Side-chain changes in a nanobody against a bacterial family 2 glycosyltransferase

The surface this nanobody covers on its target, a bacterial glycosyltransferase family 2 protein, consists of a beta strand, the loops at either end of it, and a neighbouring helical stretch rich in leucine and alanine. All structures and binding effects described here are computed, not measured.

Target sequence: MASIIIPAHNEAAVIERTLRTVVPMLAEEDELILVANGCTDDTAGIARRYEPQVRVIETDVASKPHALNLGDQAARSFPRIYLDADIELKPEALPRLKAALQAETYLRPPPTR

Starting nanobody: QVQLVESGGGLVQPGGSLRLSCAASGFTVSSYDVGWFRQDPGKEREFVAALFKGGKITAYADSVKGRFTISRDNAKNTLYLQMNNPKPEDTAVYYCARIDVGSEDDPYIPYYYWGQGTQVTVSS

Numbering runs sequentially along each chain and follows no antibody scheme. At the start, binder Lys56, Thr58 and Tyr60, in and just after CDR2, form backbone hydrogen bonds with target Asp84, Tyr82 and Arg80. Binder Phe52, Ile57 and Ala59 cover a hydrophobic patch that includes target Ile81, Leu83, Leu97 and Leu101, while CDR3 reaches the helix and the proline-rich tail. Each trial changes the best design so far, initially this starting nanobody.

Trial 1 changes serine 103 to asparagine and aspartate 106 to glutamate, both in CDR3: essentially no change in predicted binding. Position 103 has no stable contact with either side chain. The longer Glu106 reaches target Arg108 to form a salt bridge, and binder Val101 gains a backbone hydrogen bond to target Arg96. These polar contacts may only repay the cost of leaving water. Neither change is kept.

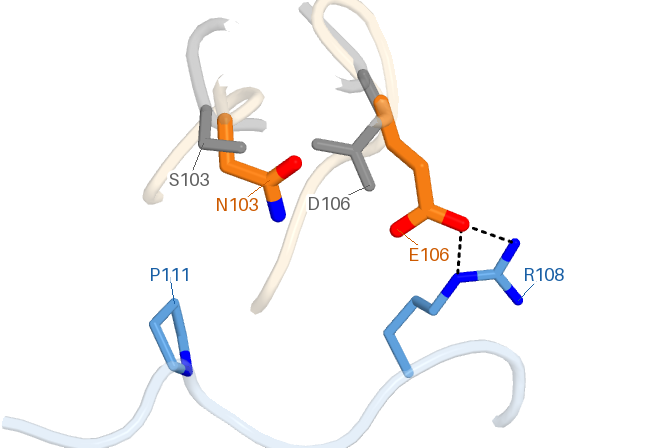
Aspartate 106 to glutamate and serine 103 to asparagine near target Arg108 and Pro111, with old side chains gray, new ones orange and target residues blue. Here and below, any dashes link polar atoms that lie close in one sampled model; a bond that most other predictions lack is treated as absent in the text.

In trial 2, the predicted effect of alanine 59 to leucine in CDR2 and tyrosine 112 to asparagine in CDR3 is strongly unfavorable. Ala59 sits against target Ile81 and Leu101, and Tyr112 against target Ala103. The variant cannot be placed reliably on the target, so its contacts are unknown. Leucine may be too large at 59, asparagine may fail to replace the ring at 112, or both.

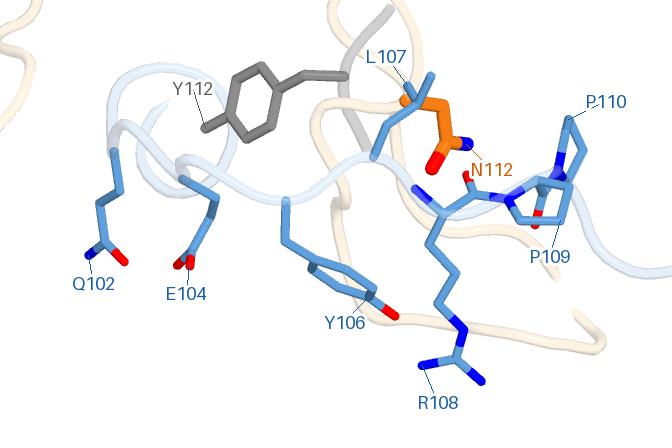
Tyrosine 112 to asparagine, overlaid on the earlier design's pose, with target Gln102, Glu104, Tyr106 and Leu107.

Trial 3 combines phenylalanine 52 to histidine in CDR2 with serine 103 to leucine, tyrosine 108 to phenylalanine and tyrosine 112 to leucine in CDR3. For modelled binding, the set is highly detrimental, and no trustworthy complex emerges. Histidine puts a more polar ring where Phe52 covers target Leu97, Ala100 and Leu101. Phenylalanine lacks the hydroxyl of Tyr108, which hydrogen bonds to target Glu92, and position 112 again loses its ring. Any of these could contribute.

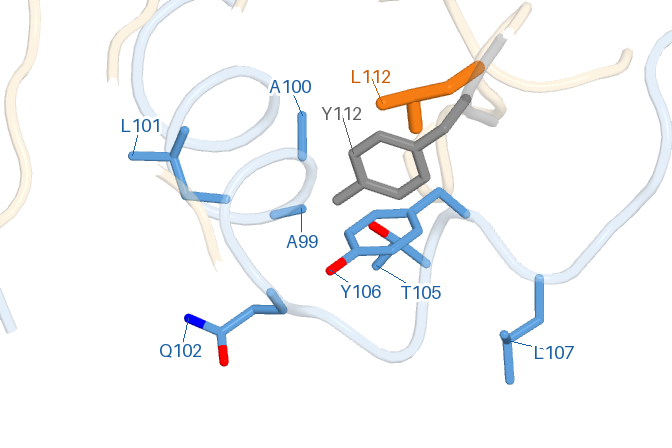
Tyrosine 112 to leucine, with target Ala100, Leu101, Thr105 and Tyr106.

In trial 4, changing phenylalanine 52 to tyrosine and isoleucine 57 to threonine makes predicted binding much weaker. Ile57 nestles among target Leu83, Ile87 and Leu97, adjoining the area under binder Phe52. The variant's position is uncertain, but both CDR2 changes bring a hydroxyl to a greasy surface, where burying it would probably be costly.

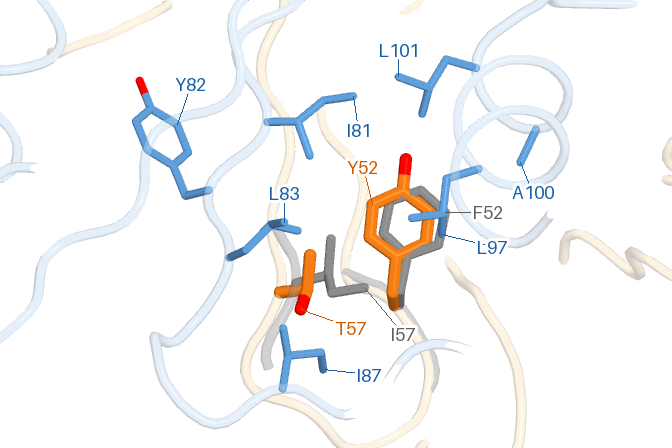
Phenylalanine 52 to tyrosine and isoleucine 57 to threonine, overlaid on the earlier pose, with target Leu83, Ile87, Leu97 and Leu101.

Trial 5 changes alanine 59 to glutamate, proline 107 to glycine, tyrosine 112 to isoleucine and tyrosine 113 to arginine. In this variant, computed recognition of the target is far poorer than in the best design so far, with no dependable binding arrangement. In the starting design, Pro107 only grazes target Arg96, while the two tyrosines rest on target Ala103 and Pro110. A charge at 59, beside target Ile81 and Leu101, is a plausible problem, though its effect cannot be separated from the others.

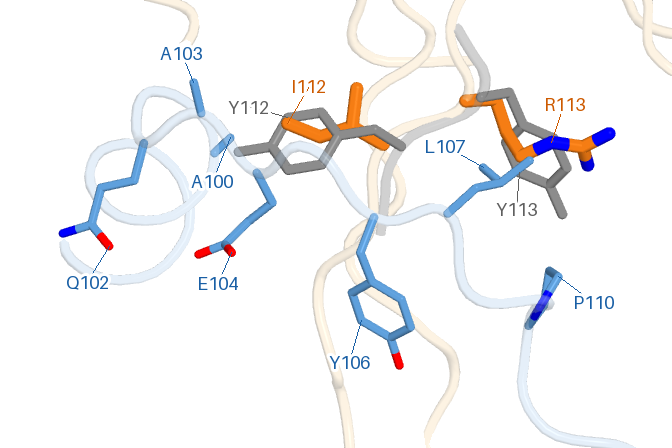
Tyrosine 112 to isoleucine and tyrosine 113 to arginine, overlaid on the earlier pose, with target Ala103, Tyr106 and Pro110.

Trial 6 changes isoleucine 99 to tyrosine and tyrosine 108 to phenylalanine, both in CDR3: a much worse predicted binder. Ile99 touches target Ala100, where a large ring may not fit. Tyr108 lies along target Pro95 and Arg96 as well as bonding to Glu92. Without a credible structure for the variant, crowding at 99 and the missing hydroxyl at 108 both remain possible causes.

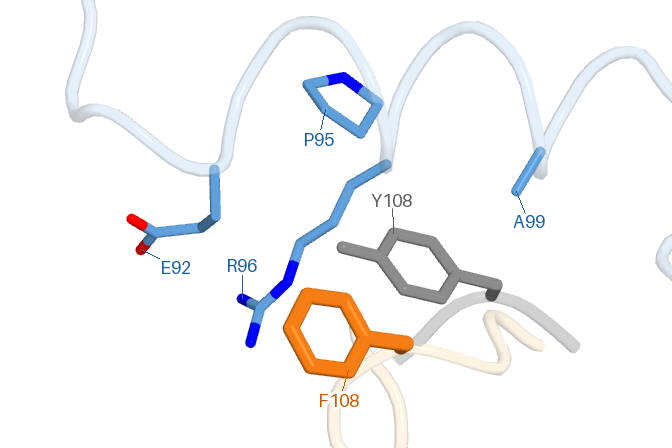
Tyrosine 108 to phenylalanine, with target Glu92, Pro95, Arg96 and Ala99.

In trial 7, the computed effect on binding of alanine 59 to valine and isoleucine 109 to valine is favorable. Val59 keeps the contacts with target Ile81 and Leu101 and adds Pro79. In CDR3, Val109 meets target Arg108, whereas isoleucine had no steady partner. Binder Lys53 also gains target Leu89, while binder Val101 loses target Ala100. Valine may fill spare room at 59 without leucine's length or glutamate's charge, although either change could account for the gain. Both are carried forward.

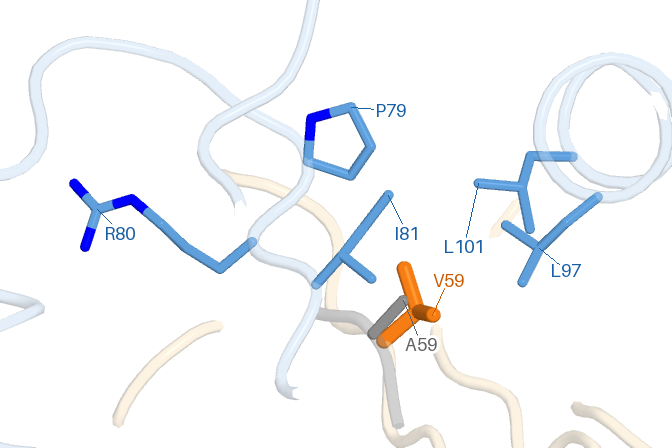
Alanine 59 to valine, with target Pro79, Ile81, Leu97 and Leu101.

Trial 8 changes aspartate 106 to glutamine, proline 107 to glutamate, tyrosine 111 to glutamate and tyrosine 113 to tryptophan. For predicted binding, this CDR3 set is detrimental. Positions 106 and 107 lose their faint contacts. Tyr111 lies along target Arg108 through Pro111, and glutamate trades that for a salt bridge to Arg108. Trp113 keeps target Pro110 and adds Pro111. Elsewhere, some nonpolar contacts appear and others vanish, and binder Tyr108 loses its bond to target Glu92. The gains apparently fail to cover the losses.

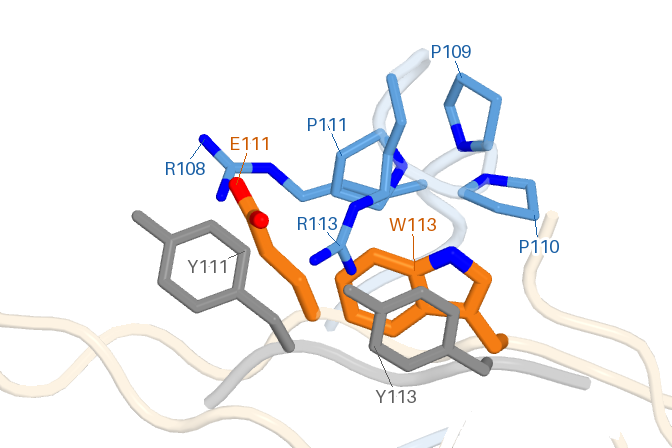
Tyrosine 111 to glutamate and tyrosine 113 to tryptophan, with target Arg108, Pro109, Pro110 and Pro111.

In trial 9, changing tyrosine 32 to asparagine and threonine 58 to isoleucine makes modelled binding stronger. Position 32, in CDR1, has no lasting target contact before or after. Ile58 keeps the backbone hydrogen bond to target Tyr82 and now also leans against that residue, which may reinforce the strand pairing. Binder Tyr112 gains a hydrogen bond to target Thr105, while binder Phe37 and Phe52 lose target Ala103 and Ala100, respectively. The credit cannot be divided, and both changes enter the best design so far.

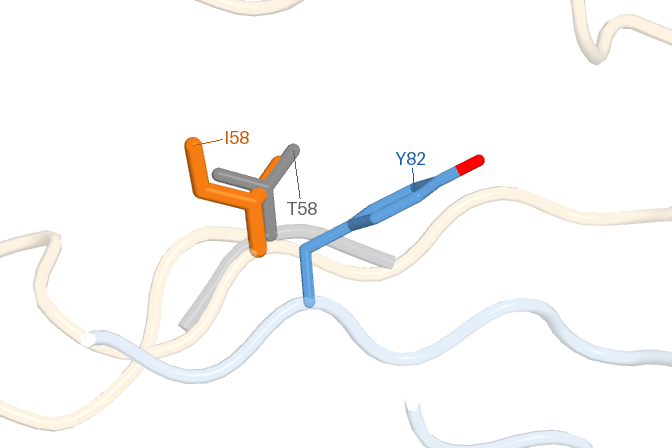
Threonine 58 to isoleucine, with target Tyr82.

Trial 10 changes tyrosine 108 to phenylalanine and tyrosine 113 to arginine, and predicted recognition is far poorer than in the best design so far. Tyr108 bonds to target Glu92 and touches Pro95, Arg96 and Ala99. Tyr113 rests on target Pro110, a common pairing of aromatic ring and proline. The variant finds no convincing placement, so losing the hydroxyl or the ring is only a candidate explanation.

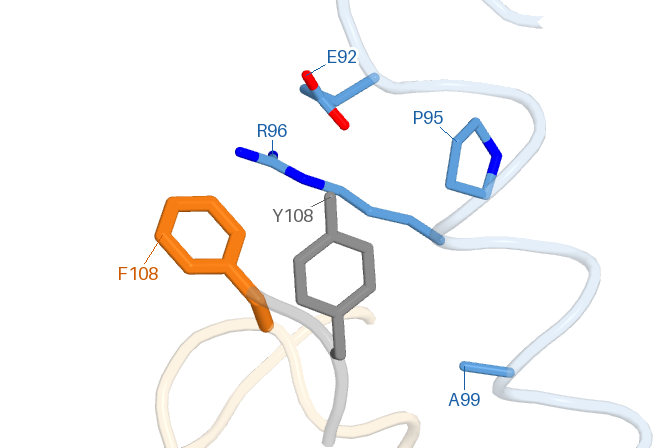
Tyrosine 108 to phenylalanine, overlaid on the earlier pose, with target Glu92, Pro95, Arg96 and Ala99.

Trial 11 changes isoleucine 57 to tryptophan and proline 110 to threonine: a much worse binder by prediction, with no well-defined complex. Tryptophan may overfill the space that Ile57 occupies among target Leu83, Ile87 and Leu97. Binder Pro110 contacts target Ala100 and Thr105, and replacing its rigid ring could also loosen CDR3.

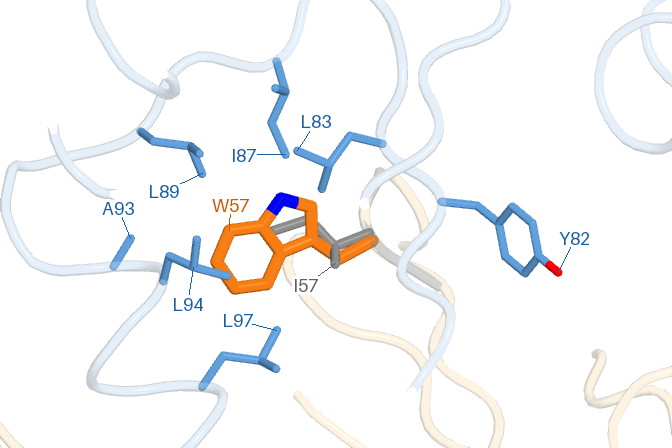
Isoleucine 57 to tryptophan, with target Leu83, Ile87, Leu89 and Leu97.

In trial 12, the expected effect on binding of isoleucine 58 to leucine and valine 59 to methionine is strongly unfavorable. Leu58 retains both interactions with target Tyr82. Val59 touches target Pro79 and Ile81 in the current model, whereas Met59 touches Ile81 and Leu101. So small a difference in contacts does not explain the drop. One possibility is that both changes remove beta-branched residues, which favor the extended backbone needed for strand pairing.

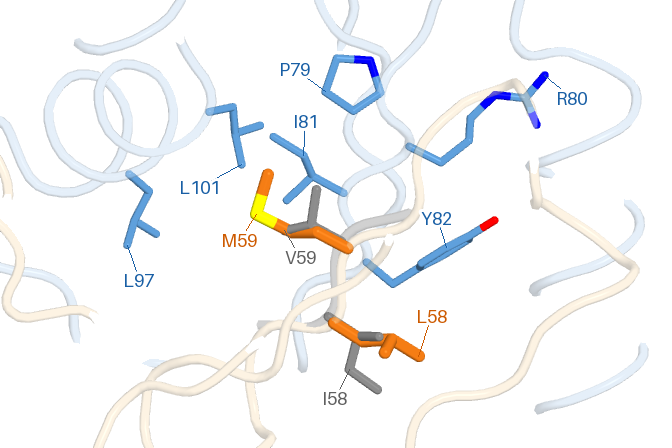
Valine 59 to methionine and isoleucine 58 to leucine, with target Pro79, Ile81, Tyr82 and Leu101.

Trial 13 changes tyrosine 111 to arginine and tyrosine 113 to isoleucine. For computed binding, the pair is roughly neutral. The tyrosines' contacts with target Pro110 and Pro111 disappear, and neither replacement finds a regular partner. Binder Tyr112 also loses target Thr105, while binder Phe37 regains target Ala103. The target's tail prolines therefore seem dispensable, which shifts suspicion in trial 10 toward position 108. The pair is not kept.

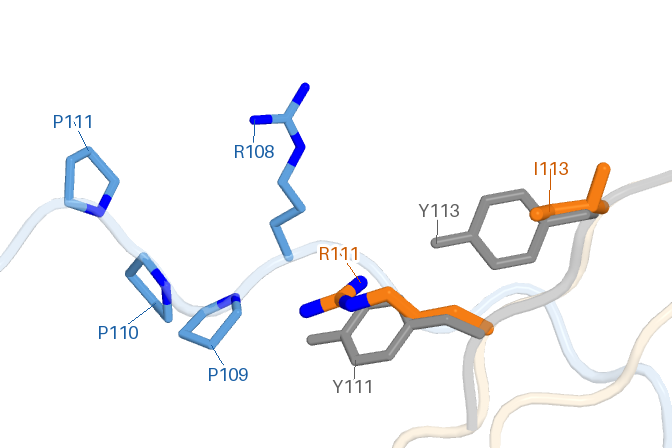
Tyrosine 111 to arginine and tyrosine 113 to isoleucine, with target Arg108 through Pro111.

In trial 14, changing phenylalanine 52 to tryptophan, isoleucine 58 back to threonine, proline 107 to glycine and tyrosine 111 to arginine makes predicted binding stronger. Trp52 keeps target Leu97 and Leu101 and recovers Ala100, and Thr58 preserves both interactions with target Tyr82. Gly107 gives up target Arg96, and Arg111 the tail prolines. Binder Glu44 gains target Leu107 and binder Val59 gains target Leu97, while binder Tyr108 and Tyr112 lose their hydrogen bonds to target Glu92 and Thr105. Broader cover of the hydrophobic patch by tryptophan is a reasonable explanation, though it is not tested alone. All four changes are kept.

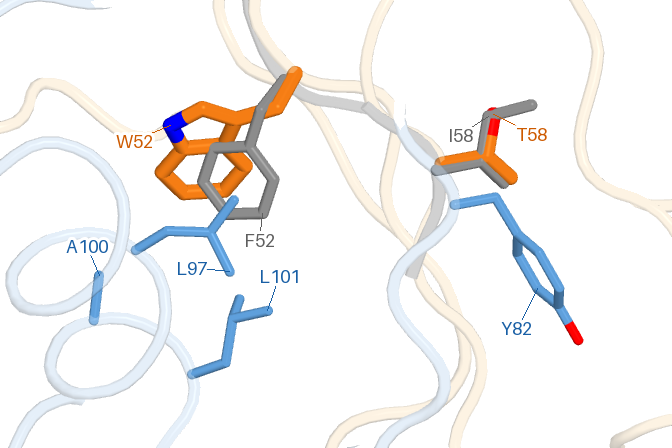
Phenylalanine 52 to tryptophan and isoleucine 58 to threonine, with target Tyr82, Leu97, Ala100 and Leu101.

Trial 15 changes tyrosine 108 to phenylalanine and tyrosine 112 to histidine, and modelled recognition is far poorer than in the best design so far. The nanobody shifts on the target. Phe108 touches target Glu92 and Pro95 in addition to Arg96. His112 keeps a hydrogen bond to the backbone of target Ala100, but leaves Thr105 and Tyr106 for Ala100 and Ala103. Binder framework residues Phe37, Glu44 and Arg45 lose interactions with target Tyr106 and Leu107. Since Tyr108 already lacks its bond to target Glu92, the disruption around target Tyr106 is the more plausible cause.

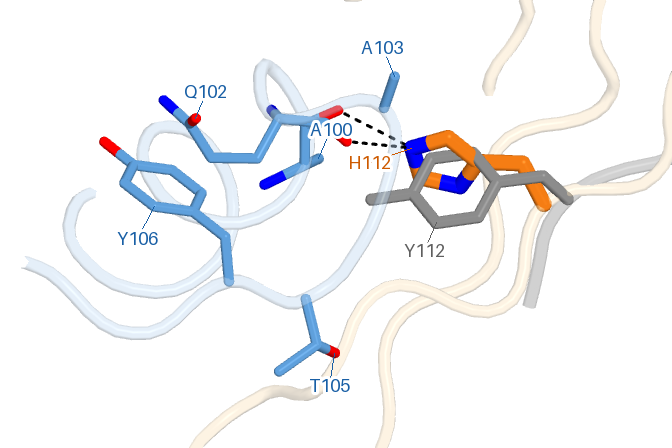
Tyrosine 112 to histidine, with target Ala100, Ala103, Thr105 and Tyr106.

Trial 16 changes threonine 58 to valine and isoleucine 99 to phenylalanine: a much worse predicted binder. Val58 engages target Tyr82 as threonine does. Ile99 only brushes target Ala100 and Leu101, whereas Phe99 presses against Leu101. Meanwhile binder Trp52 loses target Leu101 and binder Ile57 loses target Leu97. The new ring may displace CDR2 from the patch, at a cost that an added salt bridge from binder Lys56 to target Asp84 does not repay.

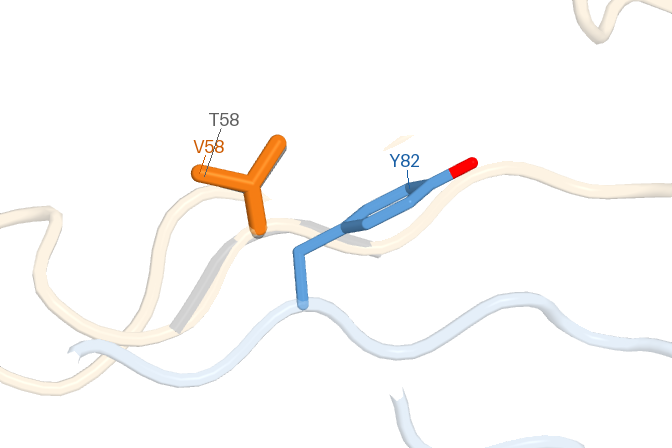
Threonine 58 to valine, with target Tyr82.

The best design overall comes from trial 14, with a confidently modelled interface and far better predicted binding than the start. It differs from the start by Asn32, Trp52, Val59, Gly107, Val109 and Arg111.

Final nanobody: QVQLVESGGGLVQPGGSLRLSCAASGFTVSSNDVGWFRQDPGKEREFVAALWKGGKITVYADSVKGRFTISRDNAKNTLYLQMNNPKPEDTAVYYCARIDVGSEDDGYVPRYYWGQGTQVTVSS

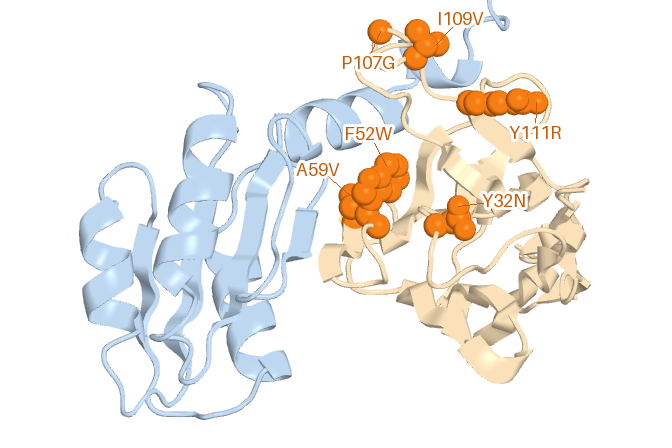
The final complex, with the target pale blue, the binder pale orange and side chains that differ from the start as orange spheres.

The predictions favor a binder that pairs its backbone with the target strand through positions 56, 58 and 60, flanked by salt bridges from binder Lys56 and Lys65 to target Asp86 and Asp72. Beside that strand, they favor closely fitted side chains on the binder: a large hydrophobic aromatic at 52, isoleucine at 57, threonine or isoleucine at 58, and a small nonpolar residue such as valine at 59. They also favor keeping binder Tyr108 against target Arg96, and binder Pro110, Tyr112 and the nearby framework around target Thr105 and Tyr106. Binder positions 111 and 113 appear more forgiving.

Because every change comes with others, the cautions are inferences. The predictions argue against added polarity at 52, 57 or 59, long side chains at 59, aromatic bulk at 57 or 99, and replacing either Tyr108 or Tyr112. No variant that adds a salt bridge improves predicted binding, so the fit over the target's hydrophobic patch looks like the better place to work.